# Substitutions in a nanobody against an ADP-ribosyltransferase

The starting design was a nanobody modelled against an ADP-ribosyltransferase exoenzyme from Pseudomonadota, possibly a single domain of it.

Target sequence: MNHHQAFKAHLDTLPHGVDILRVCKSYKTAEDDYAFELNGRLKAGLPLERFFSDLPHLKKLIGATPTDTITLFRMTSEAEFSVPLLQALEGTFTYQAFMSTTSDINELGKFIPLSGAPLILEIECPPGMAFAPIDFISGIKEGEYLLGCGTKFRMTSDPQALSVEQAKEYASGRSDLRLIKLKVVENPPYIEPDSLLQISV

Starting design: EVQLVESGGGVVQPGGSLRLSCAASGFHFSDYTMSWVRQAPGKGPEWVSRISGSGGTTYYADSVKGRFTISRDNSKNTLYLQMNSLRPEDTALYYCARLSMIMFNLASSSQGTLVTVSS

Structure prediction before any mutation:
Amino acid sequence: MNHHQAFKAHLDTLPHGVDILRVCKSYKTAEDDYAFELNGRLKAGLPLERFFSDLPHLKKLIGATPTDTITLFRMTSEAEFSVPLLQALEGTFTYQAFMSTTSDINELGKFIPLSGAPLILEIECPPGMAFAPIDFISGIKEGEYLLGCGTKFRMTSDPQALSVEQAKEYASGRSDLRLIKLKVVENPPYIEPDSLLQISV
Amino acid sequence: EVQLVESGGGVVQPGGSLRLSCAASGFHFSDYTMSWVRQAPGKGPEWVSRISGSGGTTYYADSVKGRFTISRDNSKNTLYLQMNSLRPEDTALYYCARLSMIMFNLASSSQGTLVTVSS
């Protein structure tokens, strides 16, 4: 069974599941800059405005956890991730926004980084840590898992250059990419661990 | 599978106009934010414009604002870029991309369509 589809079936059973699915789609497709504006407001601590009624549904979307540690990946940039990197010097950091990831590092090779300082995040998500498998949206399978706003991480490696082989396979031959290893260490406060659907990944 | 095919490029004199097209297949086109990106010779990729899935919201890089217009026809699964008042600095390989939230940038075709602005 595809666990992304199993998670959709689970959401269909929840109160307000229709609203949860609606906001999931708006976020994943970035409709009307949805994800960029929401995440920008969360990072800056700005008023939510049009997102006020949606945020509780997005928080409820983060309703699964793996039965075994899963490794997740994200392409980002030093510009986007500079504040978390500075905070990580103090041990752990909280990422205020939602974070889209993929379980398949080969999906990163399909993207064109526009940043002059791109980064790959390699993220361990152990059992008990919350995510949402959301490949069921809009017919595209990217191995996508959404991490909730306010997730706490620990950096487990200094930035590393990719090998030539890794760059060819995962980064479209870009040798200017670096990789950082992270671990999810604490759920956001709004997560109720006993409410999480356990998913065998 | 996701497929994006660009067309409409060519050679044009400064001050001229071109209209680029991007034919999309393999995904629910009207759901997704789409972008145009260009890469000039010897330079890195540069984001040009972005349009929401419904077409209701558009954004432009400062370098093209007022001269370029992004649009889409969801009934034809096609993205457009109308380029007016073209300058030699607009010479580049242009390609369209579907936005992916796994990366704040893009998922893209690797082909593109070449625009050359020269007298």

All structures and binding effects here were computed, and only experiments could confirm them. Numbering is sequential along each chain, not by an antibody scheme.

Binder residues 27 to 33 lay against target K25, T29, S138 and I140. The binder's long loop, around residues 98 to 108, reached across target F36, R74, M75 and E142 to the stretch from K110 to L114.

## I to W at position 102

Binder I102 hydrogen-bonded through its backbone to target R74 and M75 and rested against T101, T102, E142 and E144. With tryptophan the design ranked about the same, so the start remained the running best. The pose shifted, placing W102 against target Y27, A35, F36 and N39, perhaps an even trade.

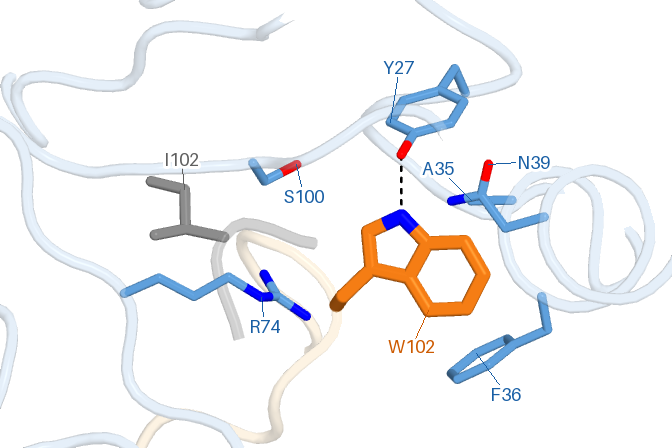
I to W at position 102, with the old side chain (gray) overlaid on the new pose, the new one orange, and target Y27, F36 and N39 blue. Only one of the repeated predictions is pictured each time, with dashes for its possible hydrogen bonds; a bond that most other predictions lack is treated as absent in the text.

## F to Y at position 27

Binder F27 leaned on target I140. The tyrosine design ranked better and became the running best. Its ring met the same residue, so the contacts did not explain the gain.

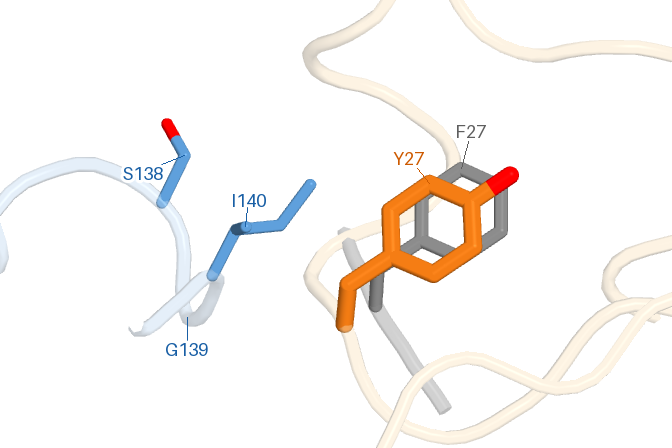
F to Y at position 27, beside target S138, G139 and I140.

## S to N at position 100

Binder S100 only grazed target E142. Asparagine underperformed in silico. It hydrogen-bonded to E142, but binder H28 lost its backbone bond to target S138, which may have outweighed the addition.

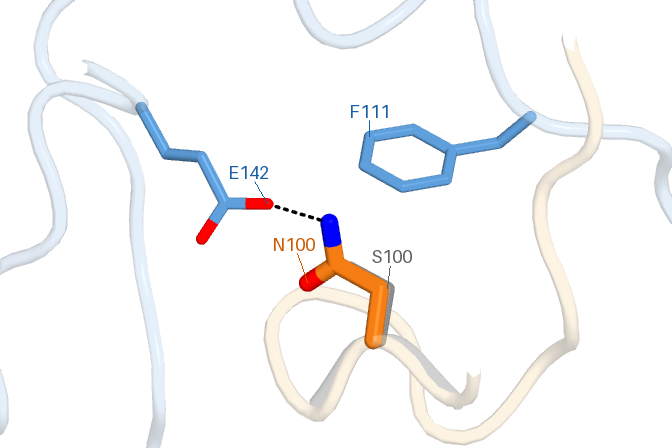
S to N at position 100, with target F111 and E142.

## Y to F at position 32

Binder Y32 sat against target T29, S138 and I140. Phenylalanine outperformed the running best in silico and was carried forward. It kept those contacts, suggesting that this partly nonpolar patch suited a ring without the hydroxyl.

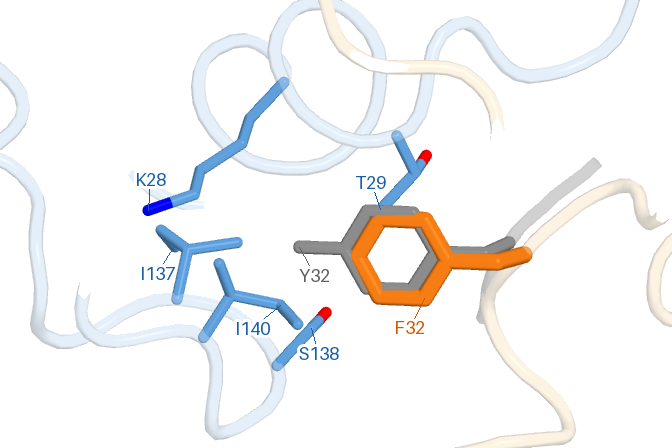
Y to F at position 32, among target T29, S138 and I140.

## G to A at position 26

Binder G26 brushed target G139. The alanine design ranked far worse. A26 found no steady partner, while binder Y27 left target I140 and binder H28 lost its bond to target S138. Glycine probably allowed a backbone shape that positioned both neighbors.

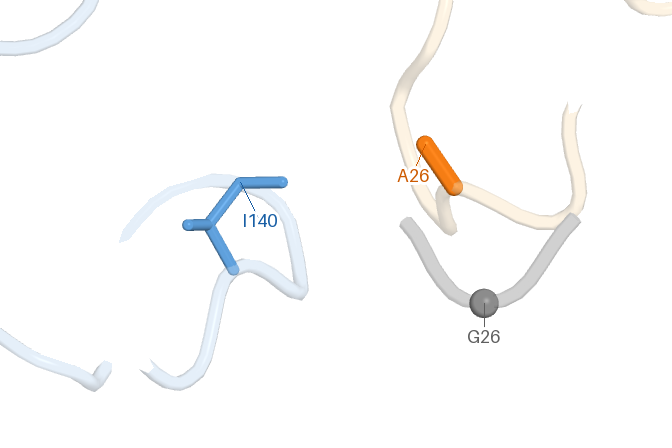
G to A at position 26, with target I140.

## Y to F at position 27 and S to F at position 108

Binder Y27 touched target I140, and binder S108 shared a backbone hydrogen bond with target K110. By the model, the double substitution was far less likely to bind. Both contacts survived, but F108 met target I112 while binder Y95 lost it, possibly through crowding. Undoing the earlier tyrosine gain may also have contributed.

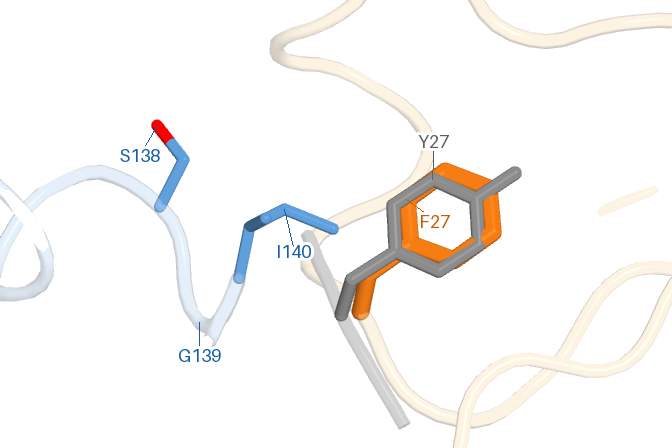
Y to F at position 27, near target S138, G139 and I140.

## F to N at position 32 and M to T at position 103

Binder F32 contacted target T29, S138 and I140, while binder M103 lay on target M75, K110 and F111. This design ranked worse. N32 hardly reached its patch, and T103 touched target L108 and F111. Either smaller, more polar side chain could have loosened the packing.

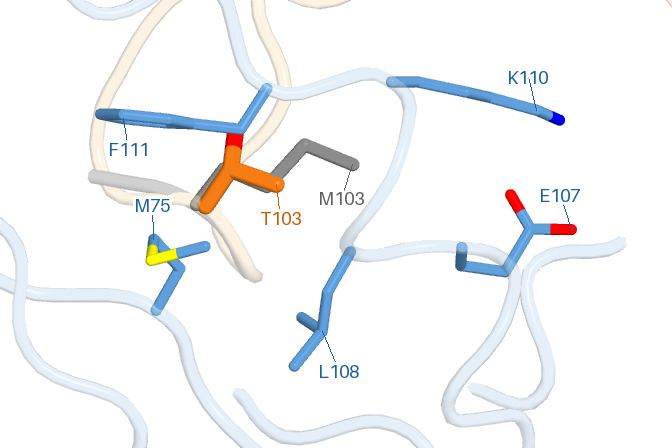
M to T at position 103, with target M75, L108, K110 and F111.

## F to E at position 32 and F to R at position 104

Binder F32 covered the patch around target T29, and binder F104 met target F36 and E80. The pair underperformed in silico. E32 hydrogen-bonded to target S138 but lost T29, and R104 approached the positive target residues K43 and R74. Lost packing and repulsion were both plausible causes.

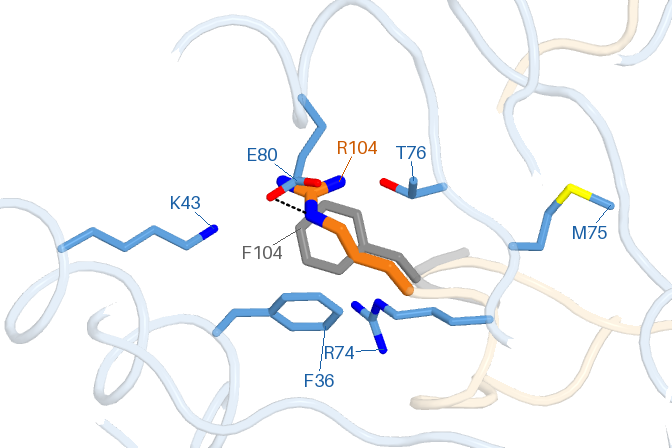
F to R at position 104, near target F36, K43, R74 and E80.

## R to Y at position 50

Binder R50 made only slight contact with target D33. Tyrosine left the design less likely to bind, by the model. Its contact was similarly faint, so losing a positive charge near the aspartate may have mattered.

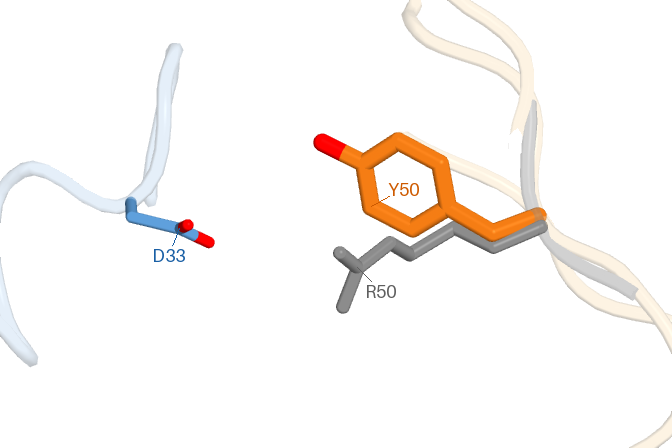
R to Y at position 50, with target D33.

## M to S at position 101 and F to G at position 104

Binder M101 nestled against target Y27, A35 and F36, and binder F104 against target F36 and E80. Together the substitutions ranked worse. S101 hydrogen-bonded to target S100 and E144 but lost A35 and F36, which G104 did little to replace. The polar bonds apparently could not offset the lost hydrophobic cover.

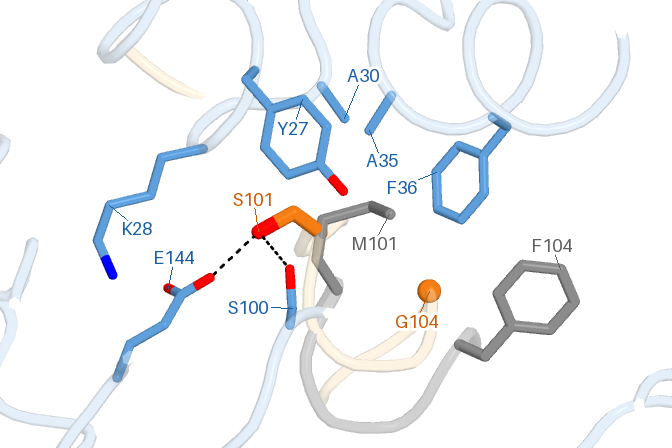
M to S at position 101 and F to G at position 104, with target Y27, F36, S100 and E144.

## R to H at position 50

Binder R50 lay just within reach of target D33. The histidine design underperformed in silico. Shorter and mostly neutral, H50 held no steady contact, again suggesting a preference for a long, positive side chain.

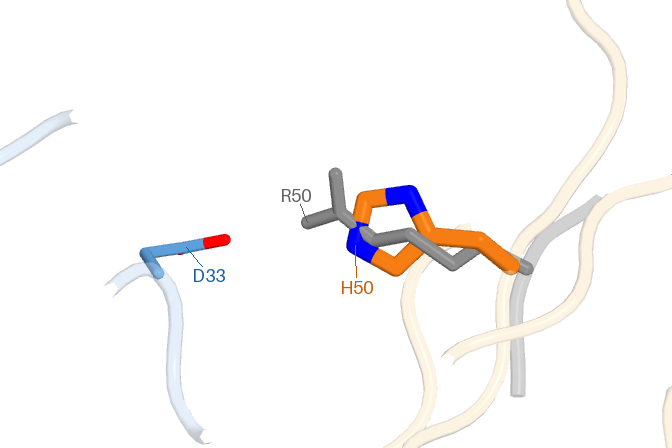
R to H at position 50, with target D33.

## G to Y at position 26

Binder G26 skimmed target G139. With tyrosine, the design was far less likely to bind, by the model. Y26 reached target I140, but binder Y27 and H28 lost the same contacts as with alanine, pointing again to backbone shape.

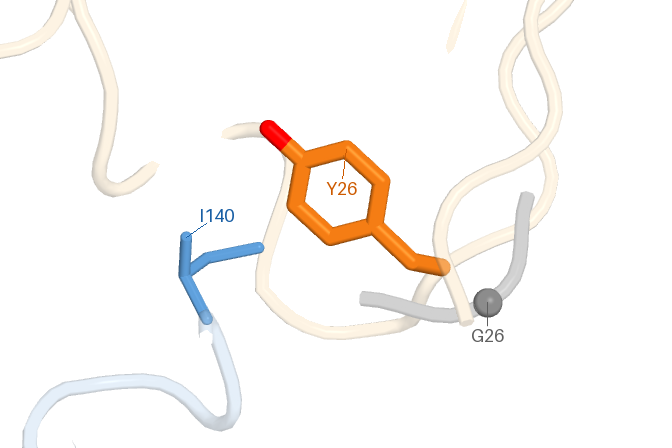
G to Y at position 26, near target I140, with the old binder overlaid on the new pose.

## D to S at position 31 and L to F at position 99

Binder D31 formed a salt bridge with target K25 and a hydrogen bond with S138, while binder L99 touched target A30 and F36. The design ranked far worse. S31 lost both bonds, its backbone bonding to target T29 instead, and F99 kept only F36. The missing charge was a likely cost, though neither substitution was tested alone.

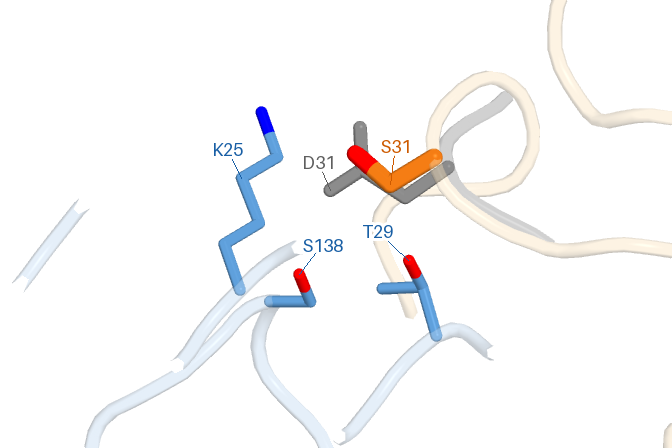
D to S at position 31, with target K25, T29 and S138.

## F to W at position 104

Binder F104 rested on target F36 and E80. Tryptophan ranked level with the running best and was not kept. It also reached target N39 and R74, so extra contact here seemed to add little.

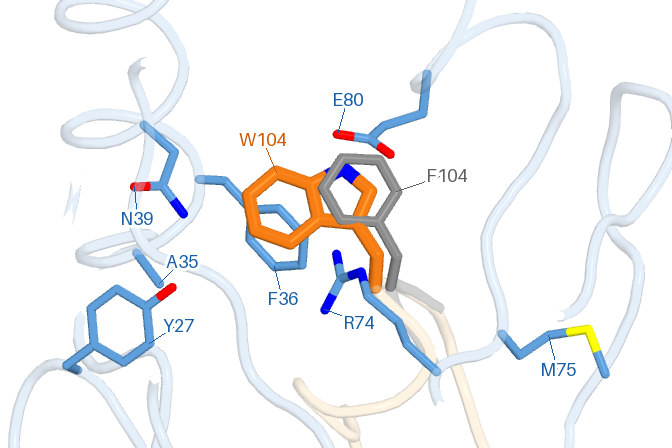
F to W at position 104, among target F36, N39, R74 and E80.

## F to L at position 32 and I to E at position 102

Binder F32 touched target T29, S138 and I140. Binder I102 bonded to the backbone of target M75 and lay across target S100, T101, T102, E142 and E144. This combination underperformed in silico. L32 kept only T29, and in a shifted pose E102 formed a salt bridge with target R74 but neared the negative E80. Reduced packing or repulsion might have been responsible.

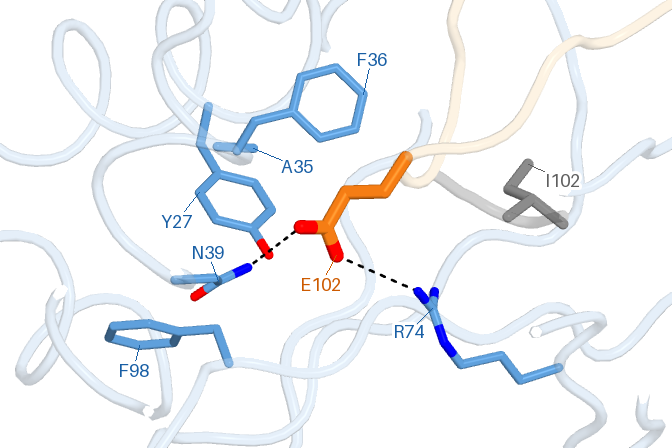
I to E at position 102, near target F36, N39 and R74, with the old binder overlaid on the new pose.

## F to G at position 104 and L to F at position 106

Binder F104 contacted target F36 and E80, while binder L106 touched target I112 and L114 and bonded to the I112 backbone. The design ranked better and became the running best. G104 only grazed target F36, R74 and M75, and F106 only brushed target K110 and I112. These lighter contacts did not explain the gain, and neither substitution could be credited alone.

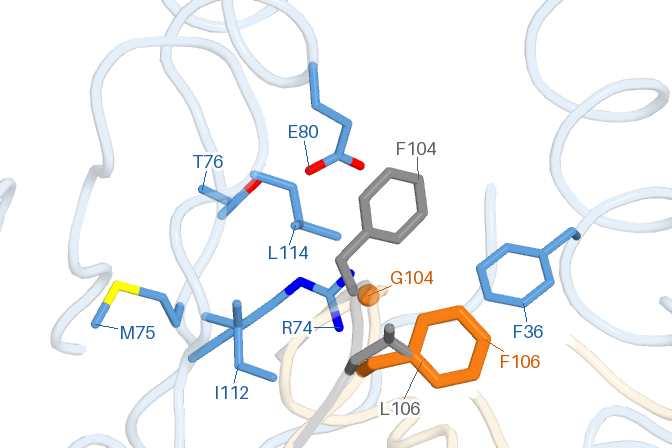
F to G at position 104 and L to F at position 106, with target F36, R74, I112 and L114.

## S to D at position 108

Binder S108 bonded to the backbone of target K110 and lay against I112. Aspartate ranked far worse. The bond persisted, but the I112 contact vanished and binder S109 left K110. A charge may have been poorly tolerated beside the nonpolar isoleucine.

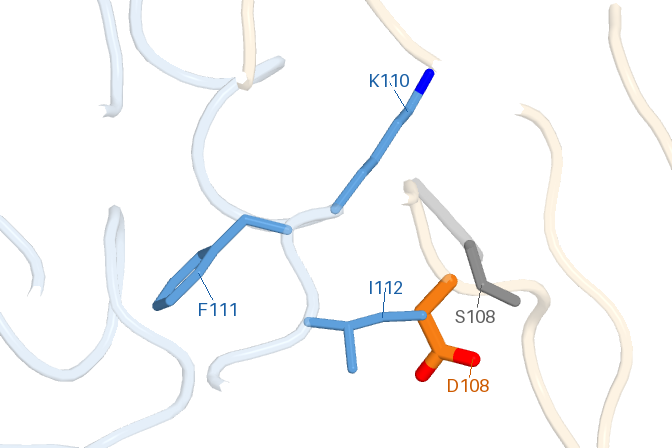
S to D at position 108, beside target K110, F111 and I112.

## D to L at position 31

Binder D31 paired with the charge of target K25 and hydrogen-bonded to S138. Leucine underperformed by a wide margin in silico. It still touched K25, and its backbone bonded to target T29, but it made neither original bond, which probably accounted for the drop.

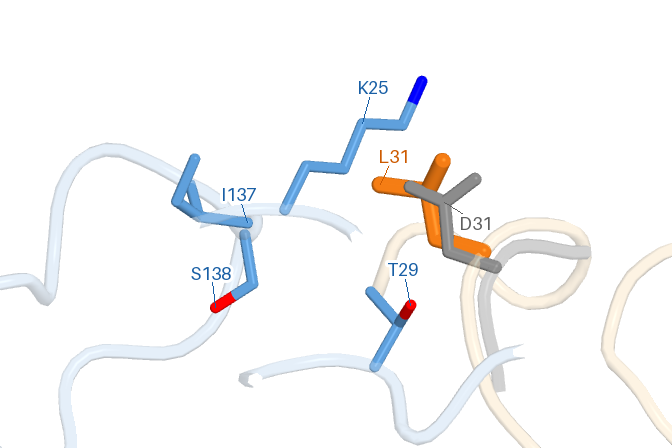
D to L at position 31, with target K25, T29 and S138.

## The best design

The overall best carried F to Y at position 27, Y to F at position 32, F to G at position 104 and L to F at position 106. It ranked far better than the start, and its interface was predicted with confidence.

Final design: EVQLVESGGGVVQPGGSLRLSCAASGYHFSDFTMSWVRQAPGKGPEWVSRISGSGGTTYYADSVKGRFTISRDNSKNTLYLQMNSLRPEDTALYYCARLSMIMGNFASSSQGTLVTVSS

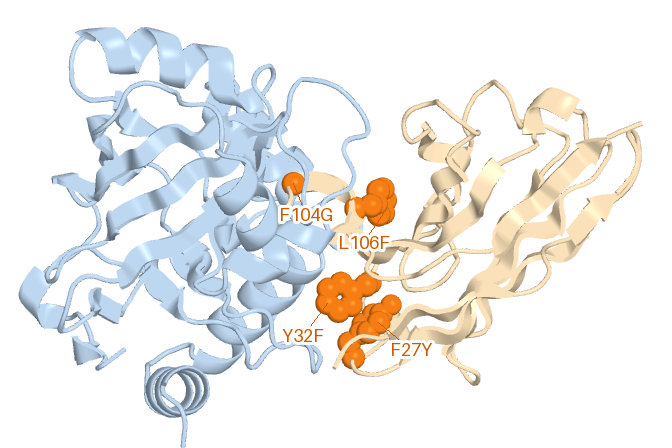
The final complex, with the target pale blue, the binder pale orange and side chains that differ from the start as orange spheres.

## What this target wants from a binder

Around target K25 and S138 to I140, the predictions favored a binder with glycine at 26, tyrosine at 27, aspartate at 31 and phenylalanine at 32. They also preferred binder R50 opposite target D33.

In the long loop, the favored design kept binder R98 paired with target E142, hydrophobic binder residues L99 and M101 on target F36, binder I102 on the target's strands and binder M103 on target F111. Serine suited binder position 108, and binder G104 with F106 was favored as a pair.

The predictions argued against adding a side chain at binder position 26, removing the charge at 31 or 50, or placing asparagine at 100 or aspartate at 108. Designs with polar replacements at 101 to 104 also ranked worse, though each carried a second substitution.